# Editing a minibinder against a bacterial HEPN domain protein

The starting design is an 89-residue minibinder with three helices. Its second helix lies along a largely hydrophobic face of the target, a bacterial HEPN domain-containing protein.

Target sequence: MGKVVEIKEMSELPAEELKSILRQGSILRLPYLEGRLLQARELVKRFEEKYKTTLDNLKSQGLPEDVGYEMHEDFIEWEYWDDVLRETEKAVRAIKALLEKVEGTVGIH

Starting design: MEAKEIMQAYTARNGFAEYGIKRILEESGLSKEKQEFYRLIGVIIAGYFFFKVVEEAVKEGLSLEELEKNLEEVANQFLEAFKKFLEKQ

Modelled complex:
């Protein structure tokens, strides 16, 4: 089985090649992150519908003292996906800012 | 190969690399802010190389097994290069 791609040391890449990799990689990563956003939003929405509230609202009012095992487990998963959602939104903003900087440098778009 | 299988392999490898990058950065001694910056850069560059592996695998007519093996090899090469890069920072 042959080698398909080889990675040169990053310190050996010309600056223009590194900029090109960052630009192309940023463009490619946005759809990946947008897919992750859709997944996280769907899972958060499922919990919102199951419990008829939002995570923020539930946290502000406190959990009922007699929550069962299922709701306890759901709350952990709900917080996880809410964190994924927030972190992914942050990452999307950061990549768009980086892409604008790289595109401004090469004068395209 | 089917597009769904390709996307699953690509996505899994991106997740693997992101975890590896995070672990390398946690051992680096860099500030949290620098860790976030280099994590952003690292995942962007890794994703670029994984996409290039996918492009070449489709062009060459590789099987899914061959694609997954090449993605793993490139991911390991990337993580080693990333670690060496950070040692120079």
């Amino acid at each position: 089985m042959g080698k398909v791609v080889e990675i040169k040391e990053m310190s050996e890449l010309p600056a223009e090649e590194l900029k090109s990799i960052l630009r192309q990689g940023s463009i490619l990563r946005l759809p990946y992150l947008e897919g992750r956003l859709l997944q996280a939003r769907e899972l958060v929405k499922r919990f919102e519908e199951k419990y008829k509230t939002t995570l923020d609202n539930l946290k502000s009012q406190g959990l009922p003292e007699d929550v069962g095992y299922e709701m306890h487990e759901d709350f952990i998963e709900w917080e996880y996906w809410d964190d994924v959602l927030r972190e992914t939104e942050k990452a999307v903003r950061a990549i768009k800012a980086l892409l604008e900087k790289v595109e401004g440098t090469v004068g395209i778009h | 190969m089917e597009a769904k299988e390709i996307m699953q392999a690509y996505t899994a490898r991106n997740g693997f690399a992101e975890y590896g990058i995070k672990r390398i950065l946690e051992e680096s001694g860099l500030s949290k802010e620098k860790q976030e910056f280099y994590r952003l850069i690292g995942v962007i560059i890794a994703g670029y190389f994984f996409f290039k592996v996918v492009e070449e695998a489709v062009k060459e007519g590789l099987s899914l097994e061959e694609l997954e093996k090449n993605l793993e090899e490139v991911a390991n090469q990337f993580l080693e290069a990333f670690k060496k890069f950070l040692e120079k920072q």

The binder's middle helix covers target Ile21, Leu22, Leu28 and Ile95. Its first helix pairs Glu18 with target Arg29 and Arg36, and its third meets target Val5 and Met10.

All structures and binding outcomes here are computed, and none is measured. Each trial edits the parent, meaning the best binder so far, which stays in place unless a variant beats it.

## Trial 1: phenylalanine 49 to leucine, valine 74 to alanine

Phe49 rests on target Val5 and Ile7, and Val74 on target Val5. How do these edits affect the favourability of binding?

Prediction: It falls sharply, and no reliable pose emerges. Shrinking both side chains may leave the target's N-terminal strand poorly supported.

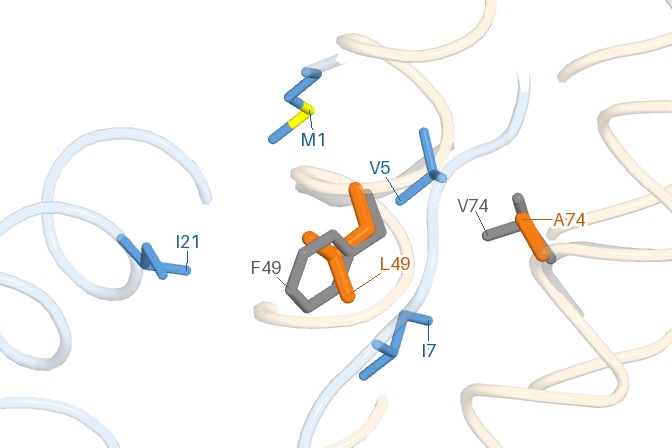
Phenylalanine 49 to leucine and valine 74 to alanine near target Val5 and Ile7, with old side chains gray, new ones orange and target residues blue. Here and below, any dashes link polar atoms that lie close in one sampled model; some don't hold up in repeat predictions, and the text doesn't count them.

## Trial 2: isoleucine 44 to tryptophan, valine 74 to histidine, phenylalanine 82 to tyrosine

Ile44 sits against target Leu22, Gly25 and Ile95, Val74 against target Val5, and Phe82 against target Met10. How does this variant compare with the parent?

Prediction: It probably does far worse. Its placement is uncertain, but tryptophan may crowd a snug site while the other edits bring polar groups to greasy ones.

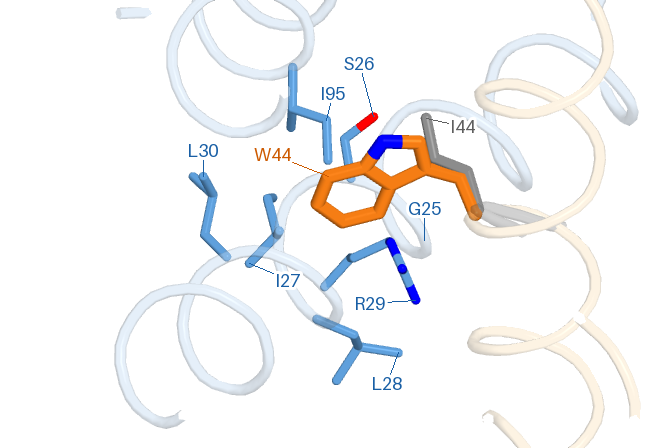
Isoleucine 44 to tryptophan, overlaid on the parent's pose near target Gly25 and Ile95.

## Trial 3: asparagine 14 to valine, valine 53 to threonine

Asn14 leans on target Tyr32, and Val53 on target Val5. What would you anticipate for binding?

Prediction: An improvement, making this the new parent. Val14 only grazes target Arg29, and Thr53 target Val5. Elsewhere, Glu36 gains a salt bridge to target Lys90 and Ile41 reaches target Leu98, so the benefit may be indirect.

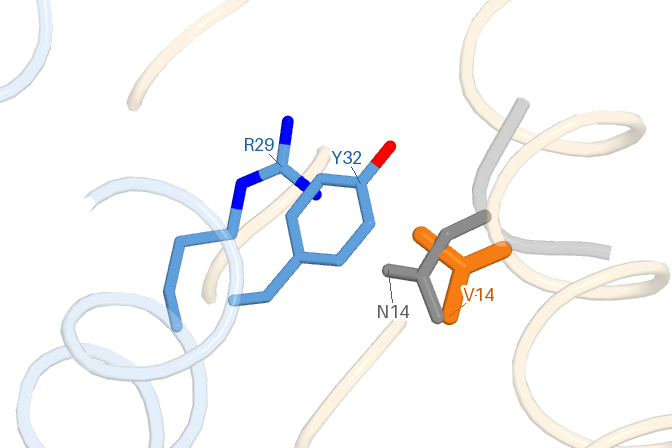
Asparagine 14 to valine near target Arg29 and Tyr32.

## Trial 4: phenylalanine 49 to tyrosine, glutamine 77 to arginine

Phe49 covers target Val5 and Ile7, while Gln77 hydrogen-bonds to the backbone of target Ile7. Does binding become more or less favourable?

Prediction: More favourable, and both edits carry forward. Tyr49 keeps the ring's contacts, Arg77 lies against target Val4, and Phe85 gains a backbone hydrogen bond to target Glu9. Together the edits may seat the target's strand better.

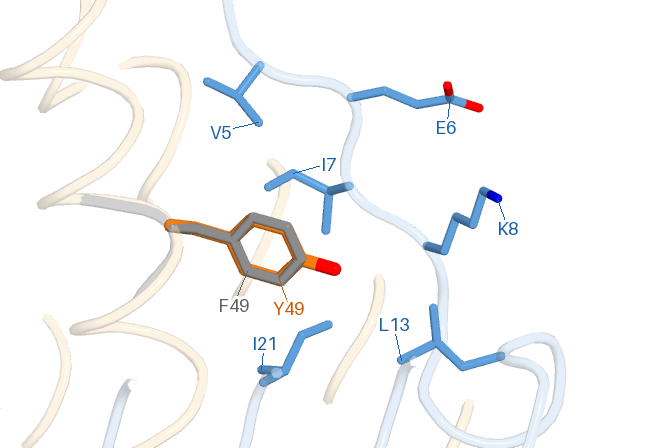
Phenylalanine 49 to tyrosine near target Val5 and Ile7.

## Trial 5: glutamate 73 to tyrosine, arginine 77 to tryptophan

Both original residues touch target Val4. How does the variant measure up?

Prediction: It probably falls far short of the parent. Tyr73 meets target Met1 and Val4, and Trp77 target Ile7, but Phe78 leaves target Ile7 and Phe85 loses target Glu9. The bulky rings may displace the strand.

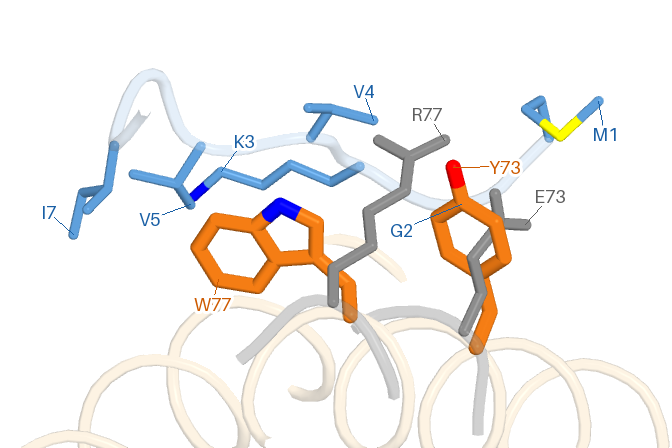
Glutamate 73 to tyrosine and arginine 77 to tryptophan near target Met1, Val4 and Ile7.

## Trial 6: tyrosine 49 to leucine, phenylalanine 82 to methionine

Tyr49 lies on target Val5 and Ile7, and Phe82 on target Met10. What should happen to binding?

Prediction: A steep decline, with no dependable pose. Both replacements are hydrophobic, which suggests that ring shape matters at one or both sites.

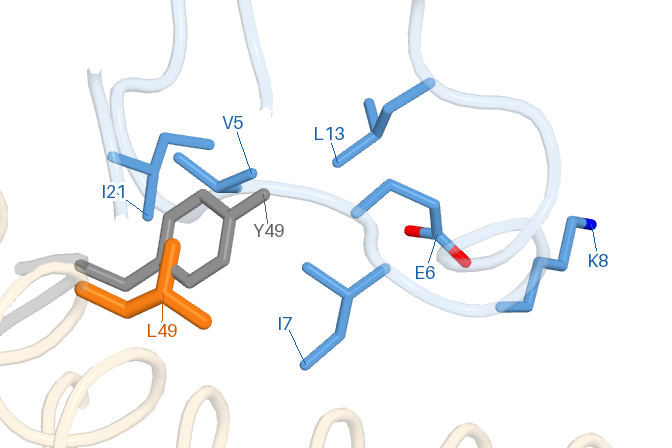
Tyrosine 49 to leucine near target Val5 and Ile7.

## Trial 7: isoleucine 41 to valine, glycine 47 to glutamate, alanine 81 to glutamate

Ile41 contacts target Leu22 and Leu98. Gly47 skims target Leu28, and Ala81 target Ile7 and Glu9. Which way does binding move?

Prediction: It becomes much less favourable. Glu47 forms a salt bridge with target Arg29, but Val41 hardly reaches target Leu22, and Glu81 sits near target Glu9. Lost packing and charge repulsion plausibly outweigh the new bridge.

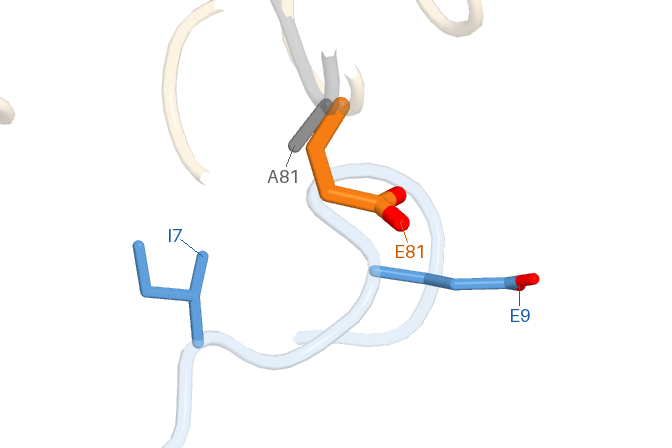
Alanine 81 to glutamate near target Ile7 and Glu9.

## Trial 8: isoleucine 41 to leucine, arginine 77 to glutamine

Ile41 rests on target Leu22 and Leu98, and Arg77 on target Val4. How does this pair fare against the parent?

Prediction: It probably underperforms. Both new residues make only glancing contacts, and Phe85 loses target Glu9 and Ser11, suggesting a looser grip on the strand.

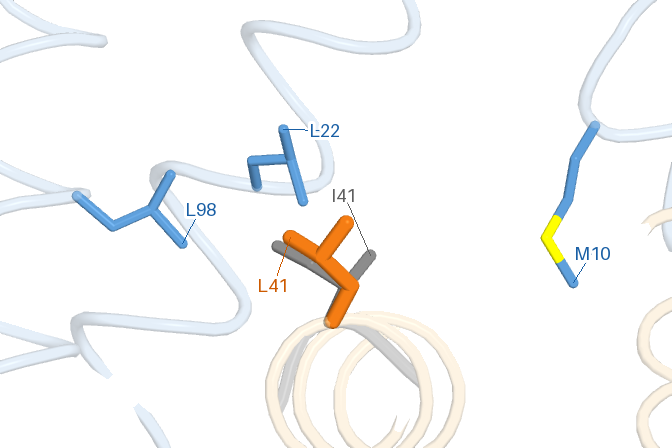
Isoleucine 41 to leucine near target Leu22 and Leu98.

## Trial 9: valine 14 to alanine, glutamate 36 to aspartate

Val14 brushes target Arg29, and Glu36 pairs with target Lys90. What outcome would you expect?

Prediction: A decline in binding. Asp36 keeps the salt bridge, but Ala14 has no stable contact and Ile41 loses target Leu98. The shorter acid may need a less comfortable position to reach its partner.

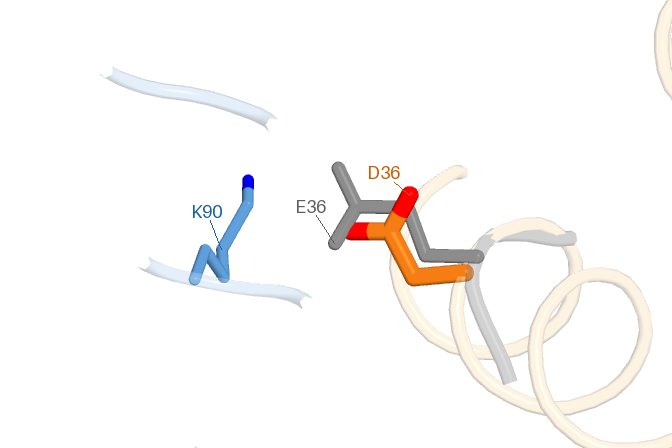
Glutamate 36 to aspartate near target Lys90.

## Trial 10: tyrosine 10 to phenylalanine, glutamate 36 to leucine, phenylalanine 85 to glutamate

Tyr10 grazes target Leu28, Glu36 pairs with target Lys90, and Phe85 covers target Glu9, Met10 and Ser11. How is the favourability of binding affected?

Prediction: It drops steeply. Phe10 makes no lasting contact, and Leu36 trades the salt bridge for packing on target Ala94. Glu85 hydrogen-bonds to target Met10 and Ser11, but probably pays for approaching target Glu9.

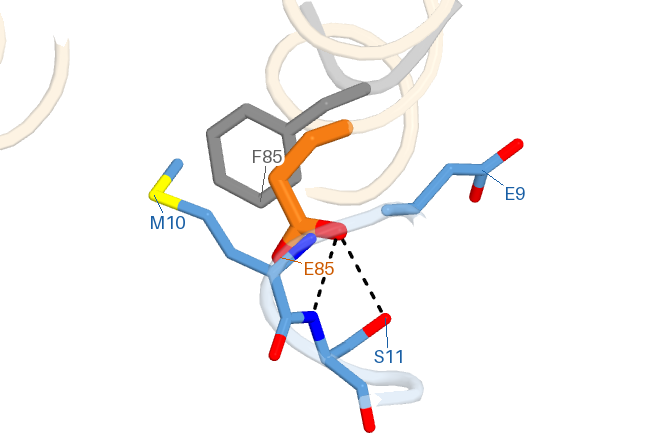
Phenylalanine 85 to glutamate near target Glu9, Met10 and Ser11.

## Trial 11: phenylalanine 51 to tryptophan, valine 74 to isoleucine, alanine 81 to histidine

Phe51 meets target Leu28, Val74 now meets target Val4, and Ala81 skims target Ile7 and Glu9. Where does this variant stand?

Prediction: It probably matches the parent, which stays. Trp51 keeps target Leu28, Ile74 extends to target Val5 and Ile7, and His81 hydrogen-bonds to target Glu9. Phe85 loses its hold on that glutamate, perhaps cancelling the gains.

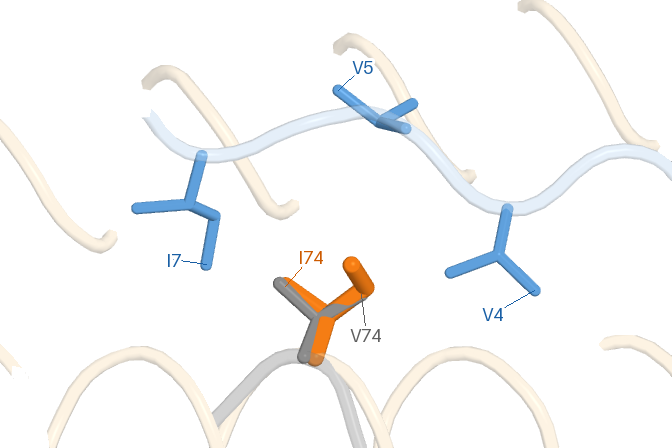
Valine 74 to isoleucine near target Val4, Val5 and Ile7.

## Trial 12: tyrosine 48 to tryptophan, tyrosine 49 to isoleucine, glutamate 73 to aspartate

Tyr48 lies against target Ile21 and Gln24, Tyr49 against target Val5 and Ile7, and Glu73 against target Val4. What do you anticipate?

Prediction: Weaker binding. Trp48 adds a hydrogen bond to target Gln24 and reaches target Val5, but Ile49 retains only target Ile7 and Asp73 falls out of contact. Thinner coverage of the strand may be responsible.

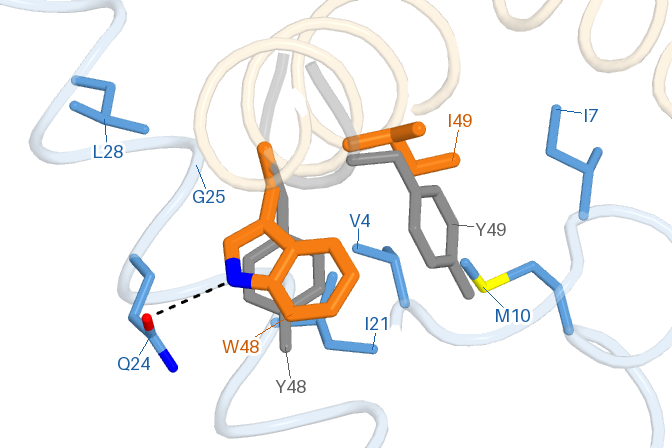
Tyrosine 48 to tryptophan and tyrosine 49 to isoleucine near target Ile7, Ile21 and Gln24.

## Trial 13: isoleucine 41 to leucine, alanine 81 to leucine

Ile41 contacts target Leu22 and Leu98, while Ala81 just reaches target Ile7 and Glu9. Does the favourability of binding shift?

Prediction: It is about the same, so the parent stays. Leu41 touches its neighbours more lightly and Leu81 more firmly, so the effects may offset each other.

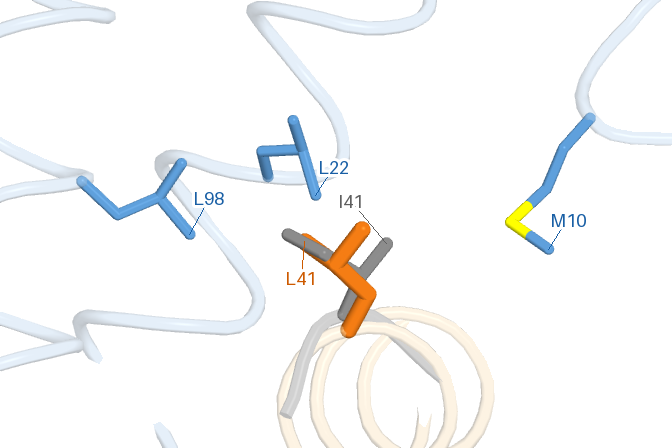
Isoleucine 41 to leucine near target Met10, Leu22 and Leu98.

## Trial 14: leucine 40 to glutamate, isoleucine 45 to leucine, arginine 77 to isoleucine

Leu40 covers target Ala94 and Ile95, Ile45 covers target Met10, Ile21 and Leu22, and Arg77 touches target Val4. How does the variant compare?

Prediction: It probably trails the parent badly. Ile77 adds strand contacts, but Leu45 keeps only target Leu22, and Glu40 pairs with target Arg29, which Glu18 loses. Hydrophobic packing seems to be sacrificed merely to swap salt bridges.

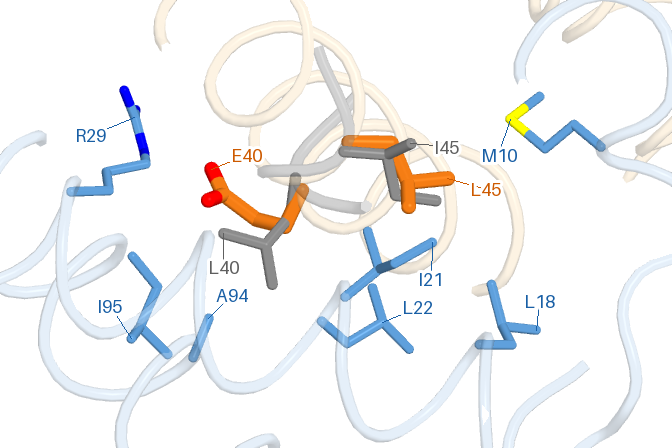
Isoleucine 45 to leucine and leucine 40 to glutamate near target Leu22, Arg29 and Ile95.

## Trial 15: tyrosine 48 to serine, tyrosine 49 to phenylalanine, valine 74 to threonine

Tyr48 rests on target Ile21 and Gln24, Tyr49 on target Val5 and Ile7, and Val74 on target Val4. What becomes of binding?

Prediction: A large decline, with no trustworthy pose. The starting design accommodates Phe49, so suspicion falls more on the lost ring at 48 or the polar group at 74.

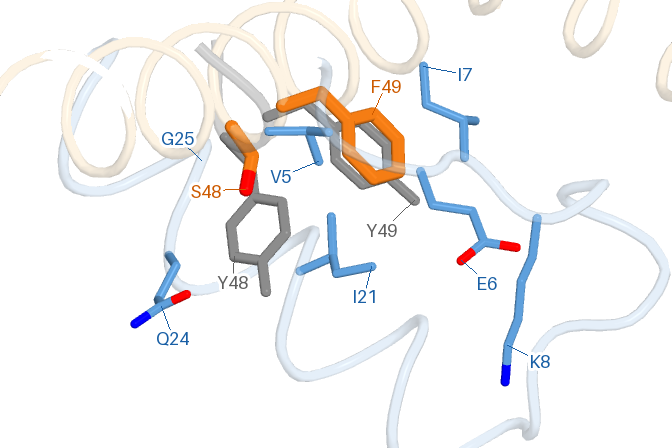
Tyrosine 49 to phenylalanine and tyrosine 48 to serine near target Val5, Ile7, Ile21 and Gln24.

## Trial 16: phenylalanine 16 to tyrosine, glycine 20 to glutamine, alanine 75 to histidine

None of these residues consistently touches the target. How does binding respond?

Prediction: It is essentially unaffected, and the parent stays. Some contacts shift elsewhere, but the new side chains also miss the target, which likely explains the tolerance.

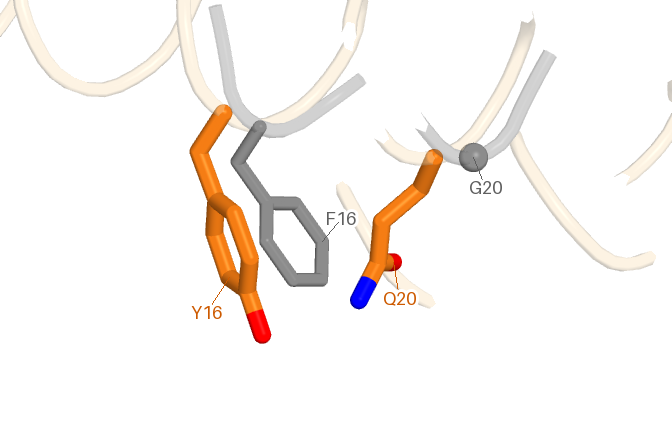
Phenylalanine 16 to tyrosine and glycine 20 to glutamine, with no target residue close enough to draw.

## Trial 17: glycine 47 to tryptophan, alanine 81 to arginine

Gly47 skims target Leu28, and Ala81 target Ile7 and Glu9. How does this pair rate against the parent?

Prediction: It probably does worse. Trp47 reaches target Leu28, Arg29 and Tyr32, and Arg81 forms a salt bridge with target Glu9. However, Ile45 loses target Met10 and Phe85 its backbone hydrogen bond, so the added bulk may disturb the existing fit.

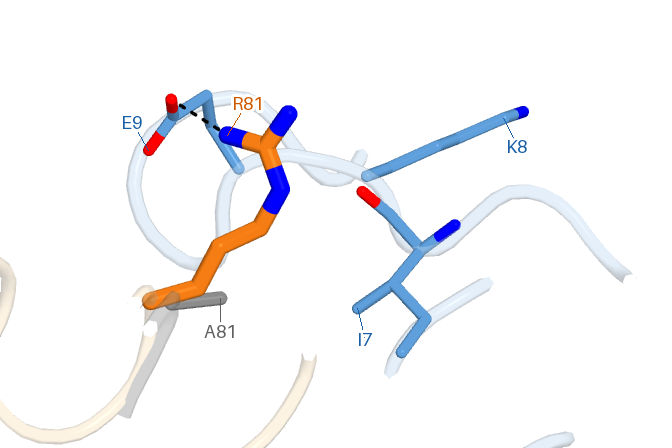
Alanine 81 to arginine near target Ile7 and Glu9.

## Trial 18: arginine 39 to tyrosine, glutamate 56 to glutamine, alanine 81 to leucine

Arg39 and Glu56 have no stable target contacts, and Ala81 grazes target Ile7 and Glu9. What would you expect for binding?

Prediction: An improvement, and all three edits are kept. Leu81 settles onto target Ile7 and Glu9, Tyr39 brushes target Arg29, and Gln56 brushes target Lys3. Val14 and Glu18 also engage target Tyr32. Better packing at either site could explain the gain.

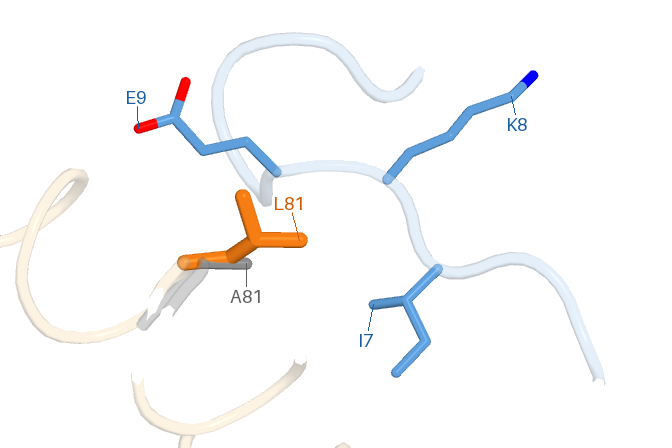
Alanine 81 to leucine near target Ile7, Lys8 and Glu9.

## The final design

The best design combines the edits from trials 3, 4 and 18. It is predicted to bind far better than the start, with a confidently modelled interface.

Final sequence: MEAKEIMQAYTARVGFAEYGIKRILEESGLSKEKQEFYYLIGVIIAGYYFFKTVEQAVKEGLSLEELEKNLEEVANRFLELFKKFLEKQ

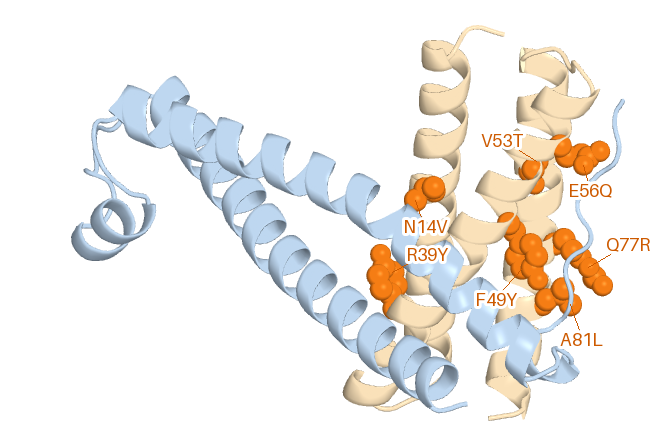
The final complex, with the target pale blue, the binder pale orange and side chains that differ from the start as orange spheres.

## What this target wants from a binder

Because the edits come in groups, lessons about single positions are inferences. The predictions favor a hydrophobic middle helix, with Leu40, Ile41, Ile44 and Ile45 against target Ile21, Leu22 and Ile95, and aromatic rings at binder positions 48, 49 and 51.

Along the target's N-terminal strand, they favor valine or isoleucine at binder position 74, arginine at 77, leucine at 81, and phenylalanine at 82 and 85. At the edges, binder Glu18 pairs with target Arg29 and Arg36, Glu36 pairs with target Lys90, and Val14 rests on target Tyr32.

The predictions argue against acids beside target Glu9, large side chains at binder positions 44 and 47, and removing the ring at 49. New contacts appear to offer little when they cost existing packing or loosen the hold on the strand.